Target: tRNA threonylcarbamoyladenosine biosynthesis protein TsaE from Gemmataceae.

Target sequence: MPHTHNIADLAATEAFGRKLGTLLFPGAVVALVGQMGAGKTHLTRAIAEGLSVKNPAAVNSPTFVLIQEYPARLPIYHFDTYRLSGPTEFAELGADEYLRGDGVCVIEWADKVETALPREHLRVTIEIVSADRRRFHLAASGERHTALLNEFAEPPE

Starting minibinder sequence: MRVFIGGINAVITVHRHSIVYRLESEDGSDRLVFRTRRPVFPSRRAELRYIMEQLRRAAPLFREWQQ

Computed backbone of the complex, before any changes:
Amino acid sequence: MPHTHNIADLAATEAFGRKLGTLLFPGAVVALVGQMGAGKTHLTRAIAEGLSVKNPAAVNSPTFVLIQEYPARLPIYHFDTYRLSGPTEFAELGADEYLRGDGVCVIEWADKVETALPREHLRVTIEIVSADRRRFHLAASGERHTALLNEFAEPPE
Amino acid sequence: MRVFIGGINAVITVHRHSIVYRLESEDGSDRLVFRTRRPVFPSRRAELRYIMEQLRRAAPLFREWQQ
Repeated sequence: MPHTHNIADLAATEAFGRKLGTLLFPGAVVALVGQMGAGKTHLTRAIAEGLSVKNPAAVNSPTFVLIQEYPARLPIYHFDTYRLSGPTEFAELGADEYLRGDGVCVIEWADKVETALPREHLRVTIEIVSADRRRFHLAASGERHTALLNEFAEPPE
Repeated sequence: MRVFIGGINAVITVHRHSIVYRLESEDGSDRLVFRTRRPVFPSRRAELRYIMEQLRRAAPLFREWQQ
């Protein structure tokens, strides 16, 4: 069952991402989908913060870089696929070595490479509601990602 | 390929379609890795020139990471 979260502002995006990052596991794949300016890189930075990256403020998406690796609680493989032609180029660049690895893959613009994504992943679709407000739609496939989604949505008590 | 530039040790690996830049501080305490597309080059000299330009673009990102 898909889960929907209303996100009031940037601070709420950051809290959401930190919570998600604390729950991620070896081999997790997080697919981020949303229009330009939706907040994909802000969410990536927050996820990295939840994974205890050394310098969250330095997590970014420079245009000339396709994949960035950050050391953290689990290695973070940060993909920006915006400038890729599609799934074939994604595979040719060696994405598979990261996807099958024991780190965490965070893939911005994941819809550009949809058919090359592992069947088992967590998708976060970011909808712009207004200038400050977002709505995050979560969907998971596969046993471990589904379990994470259910734990993430569960209230603390 | 190994390059030392501005206190950064860089190990560059060229694959068929991509280039991997592994940057490390002299003491090994900081590490950052980038993977980029590999263009088709008319010569080895042109490829080396391109790689050095990419390292120049990456160096400030690595220094920011170190903070």

All structures and binding effects described here were computed rather than measured.

Upon substitution of T to I at position 36, the complex was predicted to form less readily. On the binder's fourth strand, T36 had rested against the target's F64, and isoleucine reached V65 as well. Elsewhere, however, binder L32, E64 and W65 lost contact with target Y70, N55 and V53, respectively. The larger side chain may have gained its local packing by shifting the rest of the binder. The starting design remained the reference.

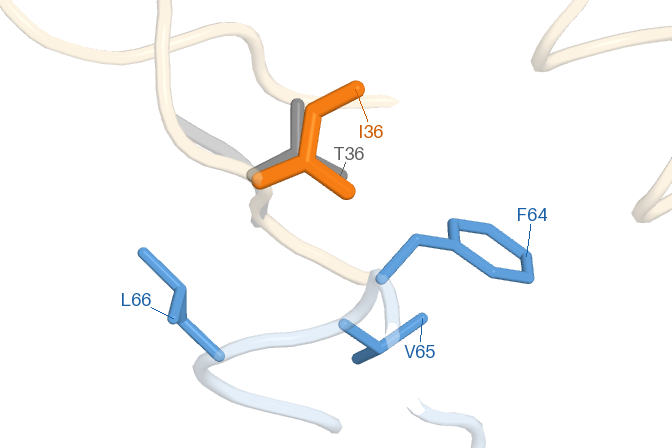
T to I at binder position 36, with the old side chain in gray, the new one in orange, and target F64, V65 and L66 in blue. Each close-up shows one of several predicted models, with close polar atoms joined by dashes; the discussion ignores those that don't recur across predictions.

Against the target, E to R at position 64 made for a worse predicted binder. This helix residue had touched the target's A58 and made a backbone hydrogen bond to N55. Arginine held no lasting contact, and binder L32, L61 and W65 came away from target Y70, P62 and V53. A positive charge may have been unwelcome near the target loop carrying K54.

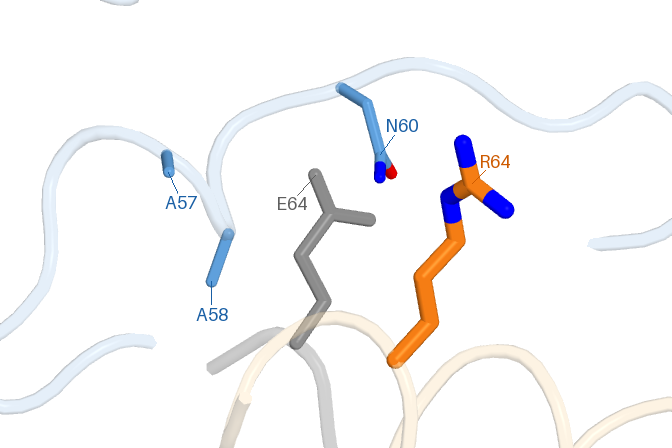
E to R at binder position 64, with target A57, A58 and N60.

The model suggested that E to R at position 53, together with W to Y at position 65, left affinity higher than before. Both lay in the binder's helix, where residue 53 had no stable target contact in either form. Tyrosine gave up the tryptophan's contacts with target V53 and P71, kept K54, N55, A58 and Y70, and added a backbone hydrogen bond to N55. Binder D30 also settled against target K54. The smaller ring may have fitted this loop more closely, but neither substitution was tested alone. Both were carried into the new reference.

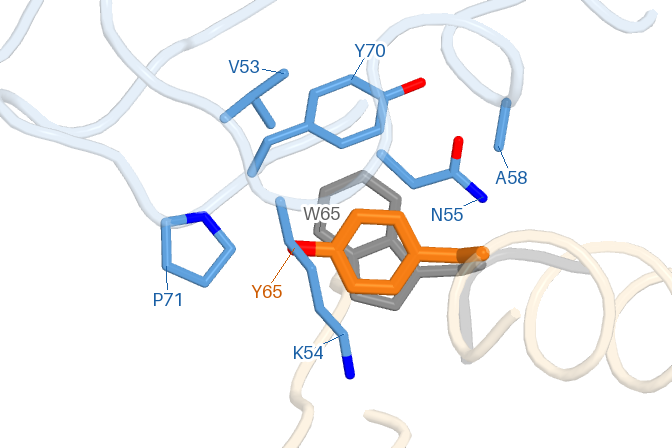
W to Y at binder position 65, with target V53, K54, N55, A58, Y70 and P71.

F to K at position 34 was likely a major setback. The phenylalanine had extended from the fourth strand onto the target's V65 and Q68, whereas the lysine variant could not be placed reliably on the target. Replacing a broad nonpolar ring with a flexible, charged chain probably removed packing that supported the strand.

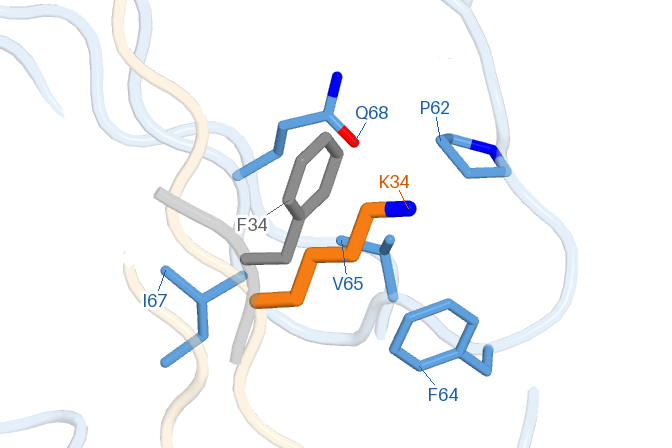
F to K at binder position 34, with target P62, F64, V65, I67 and Q68.

Once V to Y at position 33 was introduced, the predicted interaction weakened sharply. V33 had paired backbone to backbone with the target's E69 while also lying against that residue. With tyrosine, no dependable binding arrangement emerged. Valine is compact and favors strand geometry, and a large ring may not have fitted where the two strands met.

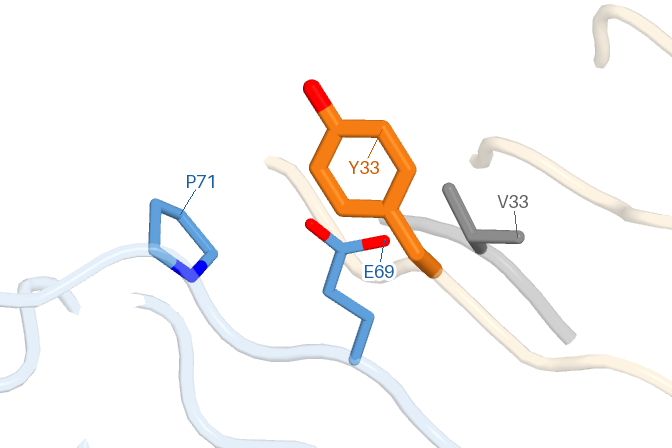
Target E69 and P71 beside V to Y at binder position 33.

Upon substitution of E to R at position 64, this time in the reference carrying R53 and Y65, the complex was predicted to form far less readily. The glutamate had made a backbone hydrogen bond to the target's N55, and the variant's position on the target was uncertain. Arginine had thus fared poorly in both backgrounds, although a backbone contact alone did not explain why the side chain mattered so much.

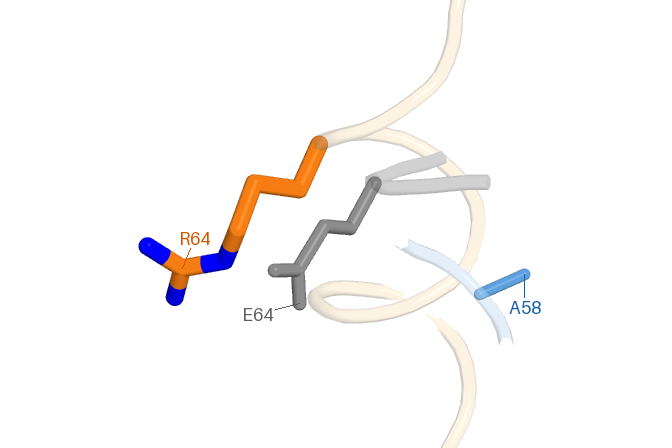
E to R at binder position 64, with target A58.

Against the target, D to S at position 30 combined with R to Q at position 35 made for a much worse predicted binder. D30 had formed a salt bridge with the target's K54. R35 had paired its backbone with target L66 and I67, lain against I67 and Y98, hydrogen-bonded to Y98 and the L93 backbone, and formed a salt bridge with E97. The variant yielded no trustworthy complex. Both neutral replacements removed a charge pairing, so the cost could not be assigned to either.

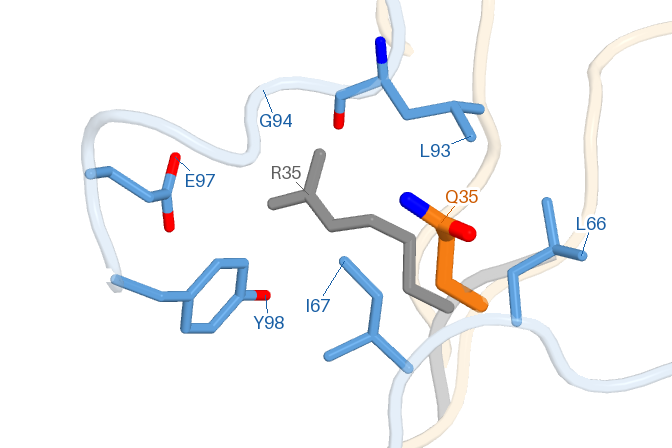
R to Q at binder position 35, with the variant laid onto the reference's pose beside target L66, I67, L93, G94, E97 and Y98.

The model suggested that R to E at position 35, with L to I at position 61, left affinity far lower than before. No convincing placement was found. Glutamate would have set a negative charge near the target's E97, the arginine's former partner, making repulsion plausible. In the helix, L61 had covered target P62 and F64, and isoleucine, which branches closer to the backbone, could have disturbed that packing too.

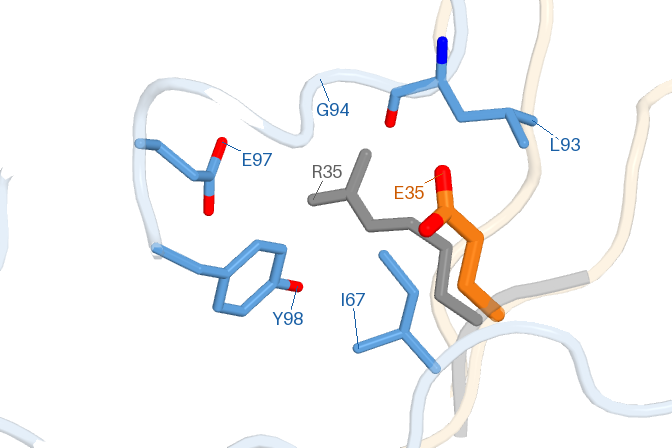
R to E at binder position 35, with the variant superimposed on the reference's pose near target I67, L93, G94, E97 and Y98.

V to L at position 33, paired with A to V at position 58, was likely a large step backward. V33 had joined the target's strand at E69, and the binder's A58 had touched target F64 from the helix. The variant's binding arrangement was unresolved. Leucine favors strands less than valine does, and valine favors helices less than alanine does, so either substitution could have strained its own segment.

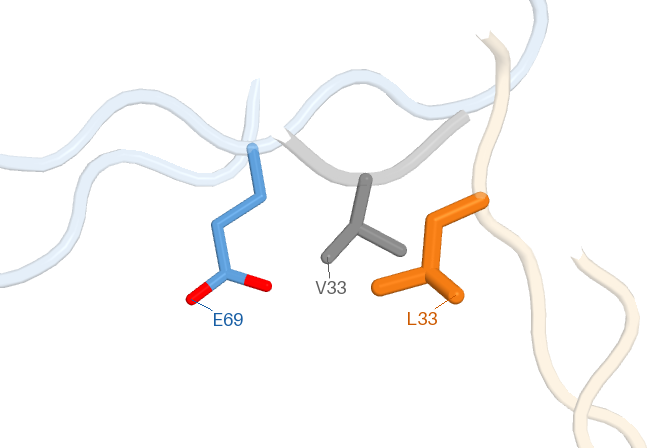
V to L at binder position 33, with target E69.

Once F to M at position 34 and A to V at position 58 were introduced, the modelled interaction weakened greatly. Methionine still met the target's V65 and Q68, and valine still met F64, but binder L61 lost its contact with F64. That modest change hardly explained so large a drop. The missing flat ring at 34 or the branched side chain in the helix may have degraded the fit.

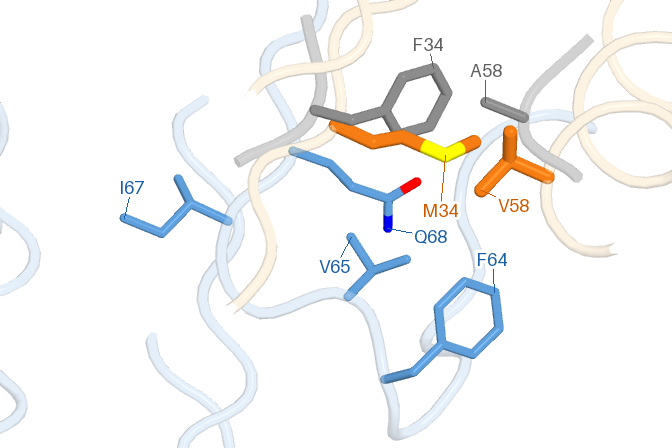
F to M at binder position 34 and A to V at position 58, with target F64, V65, I67 and Q68.

Upon substitution of D to E at position 30, the complex was predicted to form much less readily. The salt bridge with the target's K54 survived, but the close packing against that lysine did not. Binder F34 gained contact with target F64, while binder L32, E64 and Y65 lost contacts with target Y70, N55 and K54. Since the charge was unchanged, the aspartate's shorter reach probably helped seat this end of the interface.

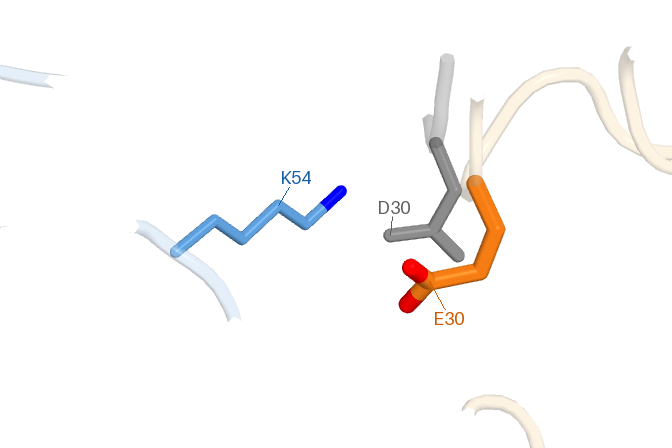
D to E at binder position 30, with target K54.

Against the target, R to K at position 37 together with Y to D at position 65 made for a far worse predicted binder. R37, on the fourth strand, had formed a salt bridge with the target's E89 and a hydrogen bond to the R83 backbone. Y65 had nestled among target K54, N55, A58 and Y70. The variant could not be positioned with any certainty. Lysine kept the charge but offered fewer hydrogen-bonding options, and aspartate lacked the ring, so either could have contributed.

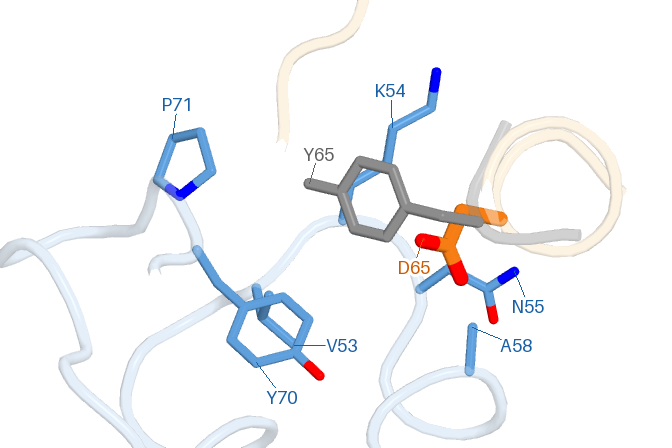
Y to D at binder position 65, with the variant laid onto the reference's pose among target V53, K54, N55, A58, Y70 and P71.

The model suggested that V to Q at position 33, with T to V at position 36, left affinity much lower than before. Glutamine preserved the backbone pairing with the target's E69 but exchanged packing against it for another hydrogen bond. V36 still touched target F64, and binder S18 picked up a hydrogen bond to the target's L93 backbone. The added polar contacts apparently did not offset the loss of valine at 33, the hydroxyl at 36, or both.

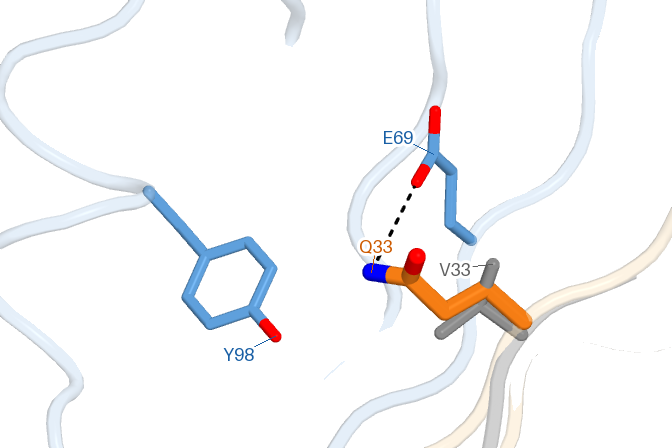
V to Q at binder position 33, with target E69 and Y98.

R to Q at position 57 was likely a setback. Both side chains leaned from the binder's helix onto the target's F64, so the contacts did not account for the difference. Arginine's longer chain and positive charge may have suited the aromatic ring better.

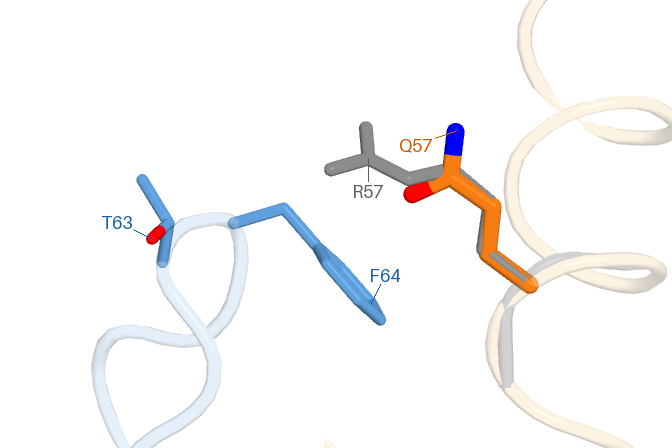
R to Q at binder position 57, with target T63 and F64.

Once A to L at position 58 was introduced, the predicted interaction strengthened. Like alanine, leucine touched the target's F64. Binder L61 no longer reached that ring, while binder T36 gained contact with target V65. Leucine probably supplied more nonpolar surface while remaining well suited to a helix, unlike the valine tried here only in paired substitutions. This variant became the reference.

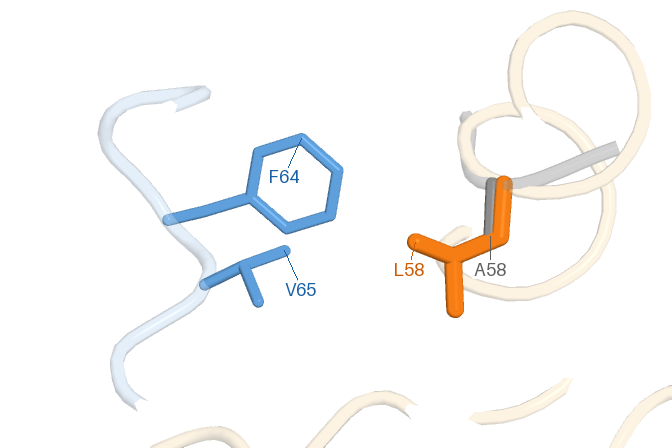
A to L at binder position 58, with target F64 and V65.

Upon substitution of R to Y at position 31, the complex was predicted to form more readily. The arginine, on the fourth strand, had only grazed the target's P71. Tyrosine lay against both P71 and E69 and hydrogen-bonded to E69. Aromatic rings stack well on proline, and a ring bearing a hydroxyl plausibly served both the nonpolar and the acidic part of this site. Y31 joined the reference.

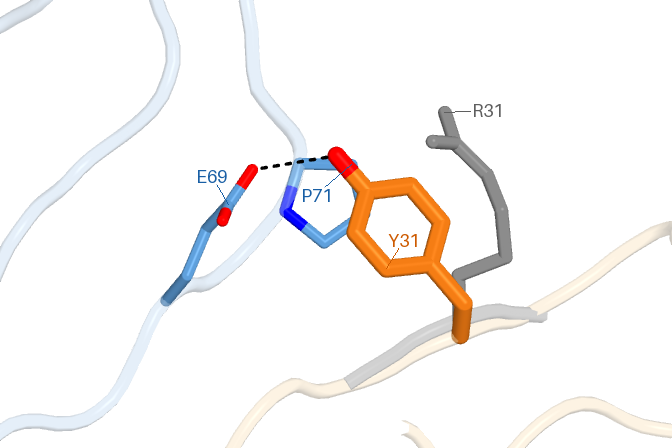
R to Y at binder position 31, with target E69 and P71.

Against the target, D to Y at position 30 made for a worse predicted binder. Tyrosine kept the packing against the target's K54 but replaced the salt bridge with a hydrogen bond. Taken with the glutamate variant, this suggested that the site favored both a negative charge and a short side chain.

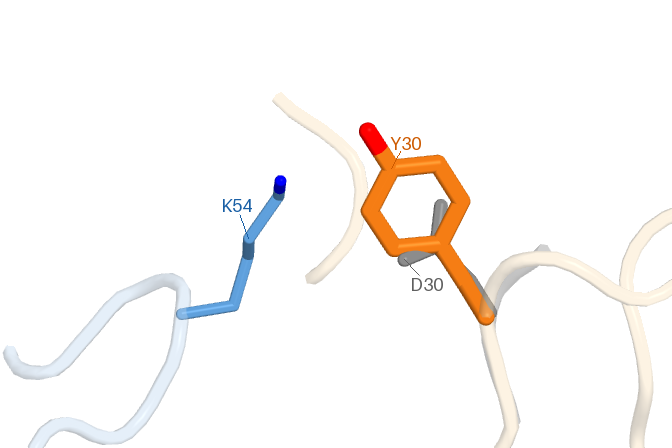
D to Y at binder position 30, with target K54.

The model suggested that L to I at position 61, with Y to D at position 65, left affinity far lower than before. I61 still touched the target's P62. D65 hydrogen-bonded to target N55 and stayed against N55 and A58, but lost the tyrosine's contacts with K54 and Y70. Binder S29 and L32 found new contacts with target K54 and A58, while binder E64 and Q66 lost backbone hydrogen bonds to N55 and K54. Removing the ring may have reorganized this region, although neither substitution was isolated.

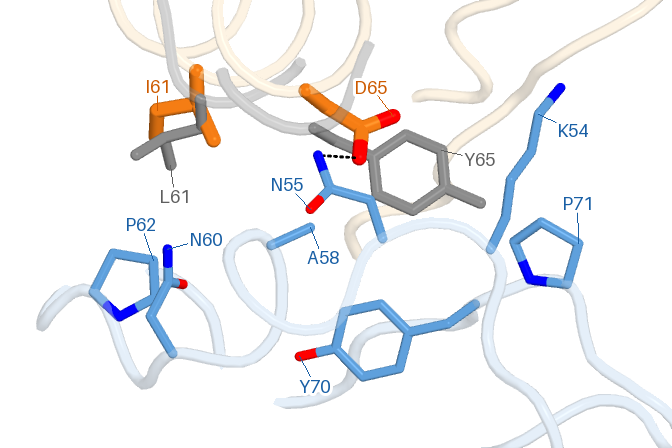
Y to D at binder position 65 and L to I at position 61, with target K54, N55, A58, N60, P62, Y70 and P71.

The best design overall carried R to Y at position 31, E to R at position 53, A to L at position 58 and W to Y at position 65. It was predicted to bind far better than the starting design, with a confidently modelled interface.

Final sequence: MRVFIGGINAVITVHRHSIVYRLESEDGSDYLVFRTRRPVFPSRRAELRYIMRQLRRLAPLFREYQQ

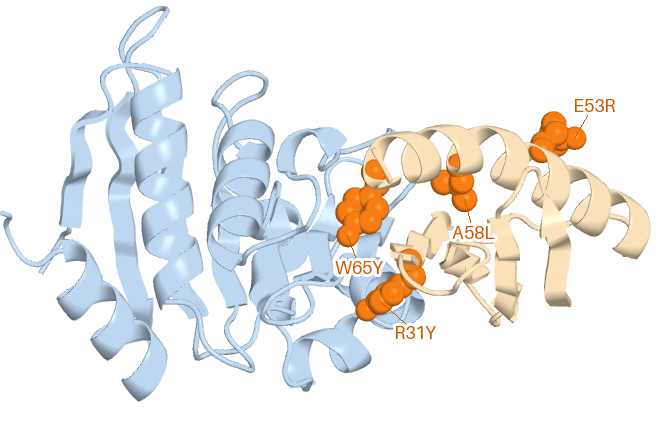
The whole final complex, with the target in pale blue, the binder in pale orange, and side chains that differ from the start as orange spheres.

For this target, the predictions favored a binder strand paired with target L66, I67 and E69 through the backbones of V33 and R35. Along that strand, they favored a short acid at 30 for target K54, tyrosine at 31 for E69 and P71, compact valine at 33, phenylalanine at 34 for V65 and Q68, and threonine at 36 for F64 and V65. Arginines at 35 and 37 met the target's acidic E97 and E89, though both were only ever changed alongside other residues. On the binder's helix, the preferred arrangement placed R57 and L58 against target F64, L61 against P62, E64 by N55, and Y65 between the K54 loop and Y70.

The predictions disfavored lengthening or neutralizing D30, enlarging V33 or T36, charging position 34, shortening R57 and putting arginine at 64. On the weaker evidence of paired substitutions, they also argued against removing the charge at 35, losing the ring at 34 or 65, and placing valine at 58 or isoleucine at 61. The single substitutions that improved predicted binding added packing at lightly engaged positions while leaving the strand pairing and salt bridges intact.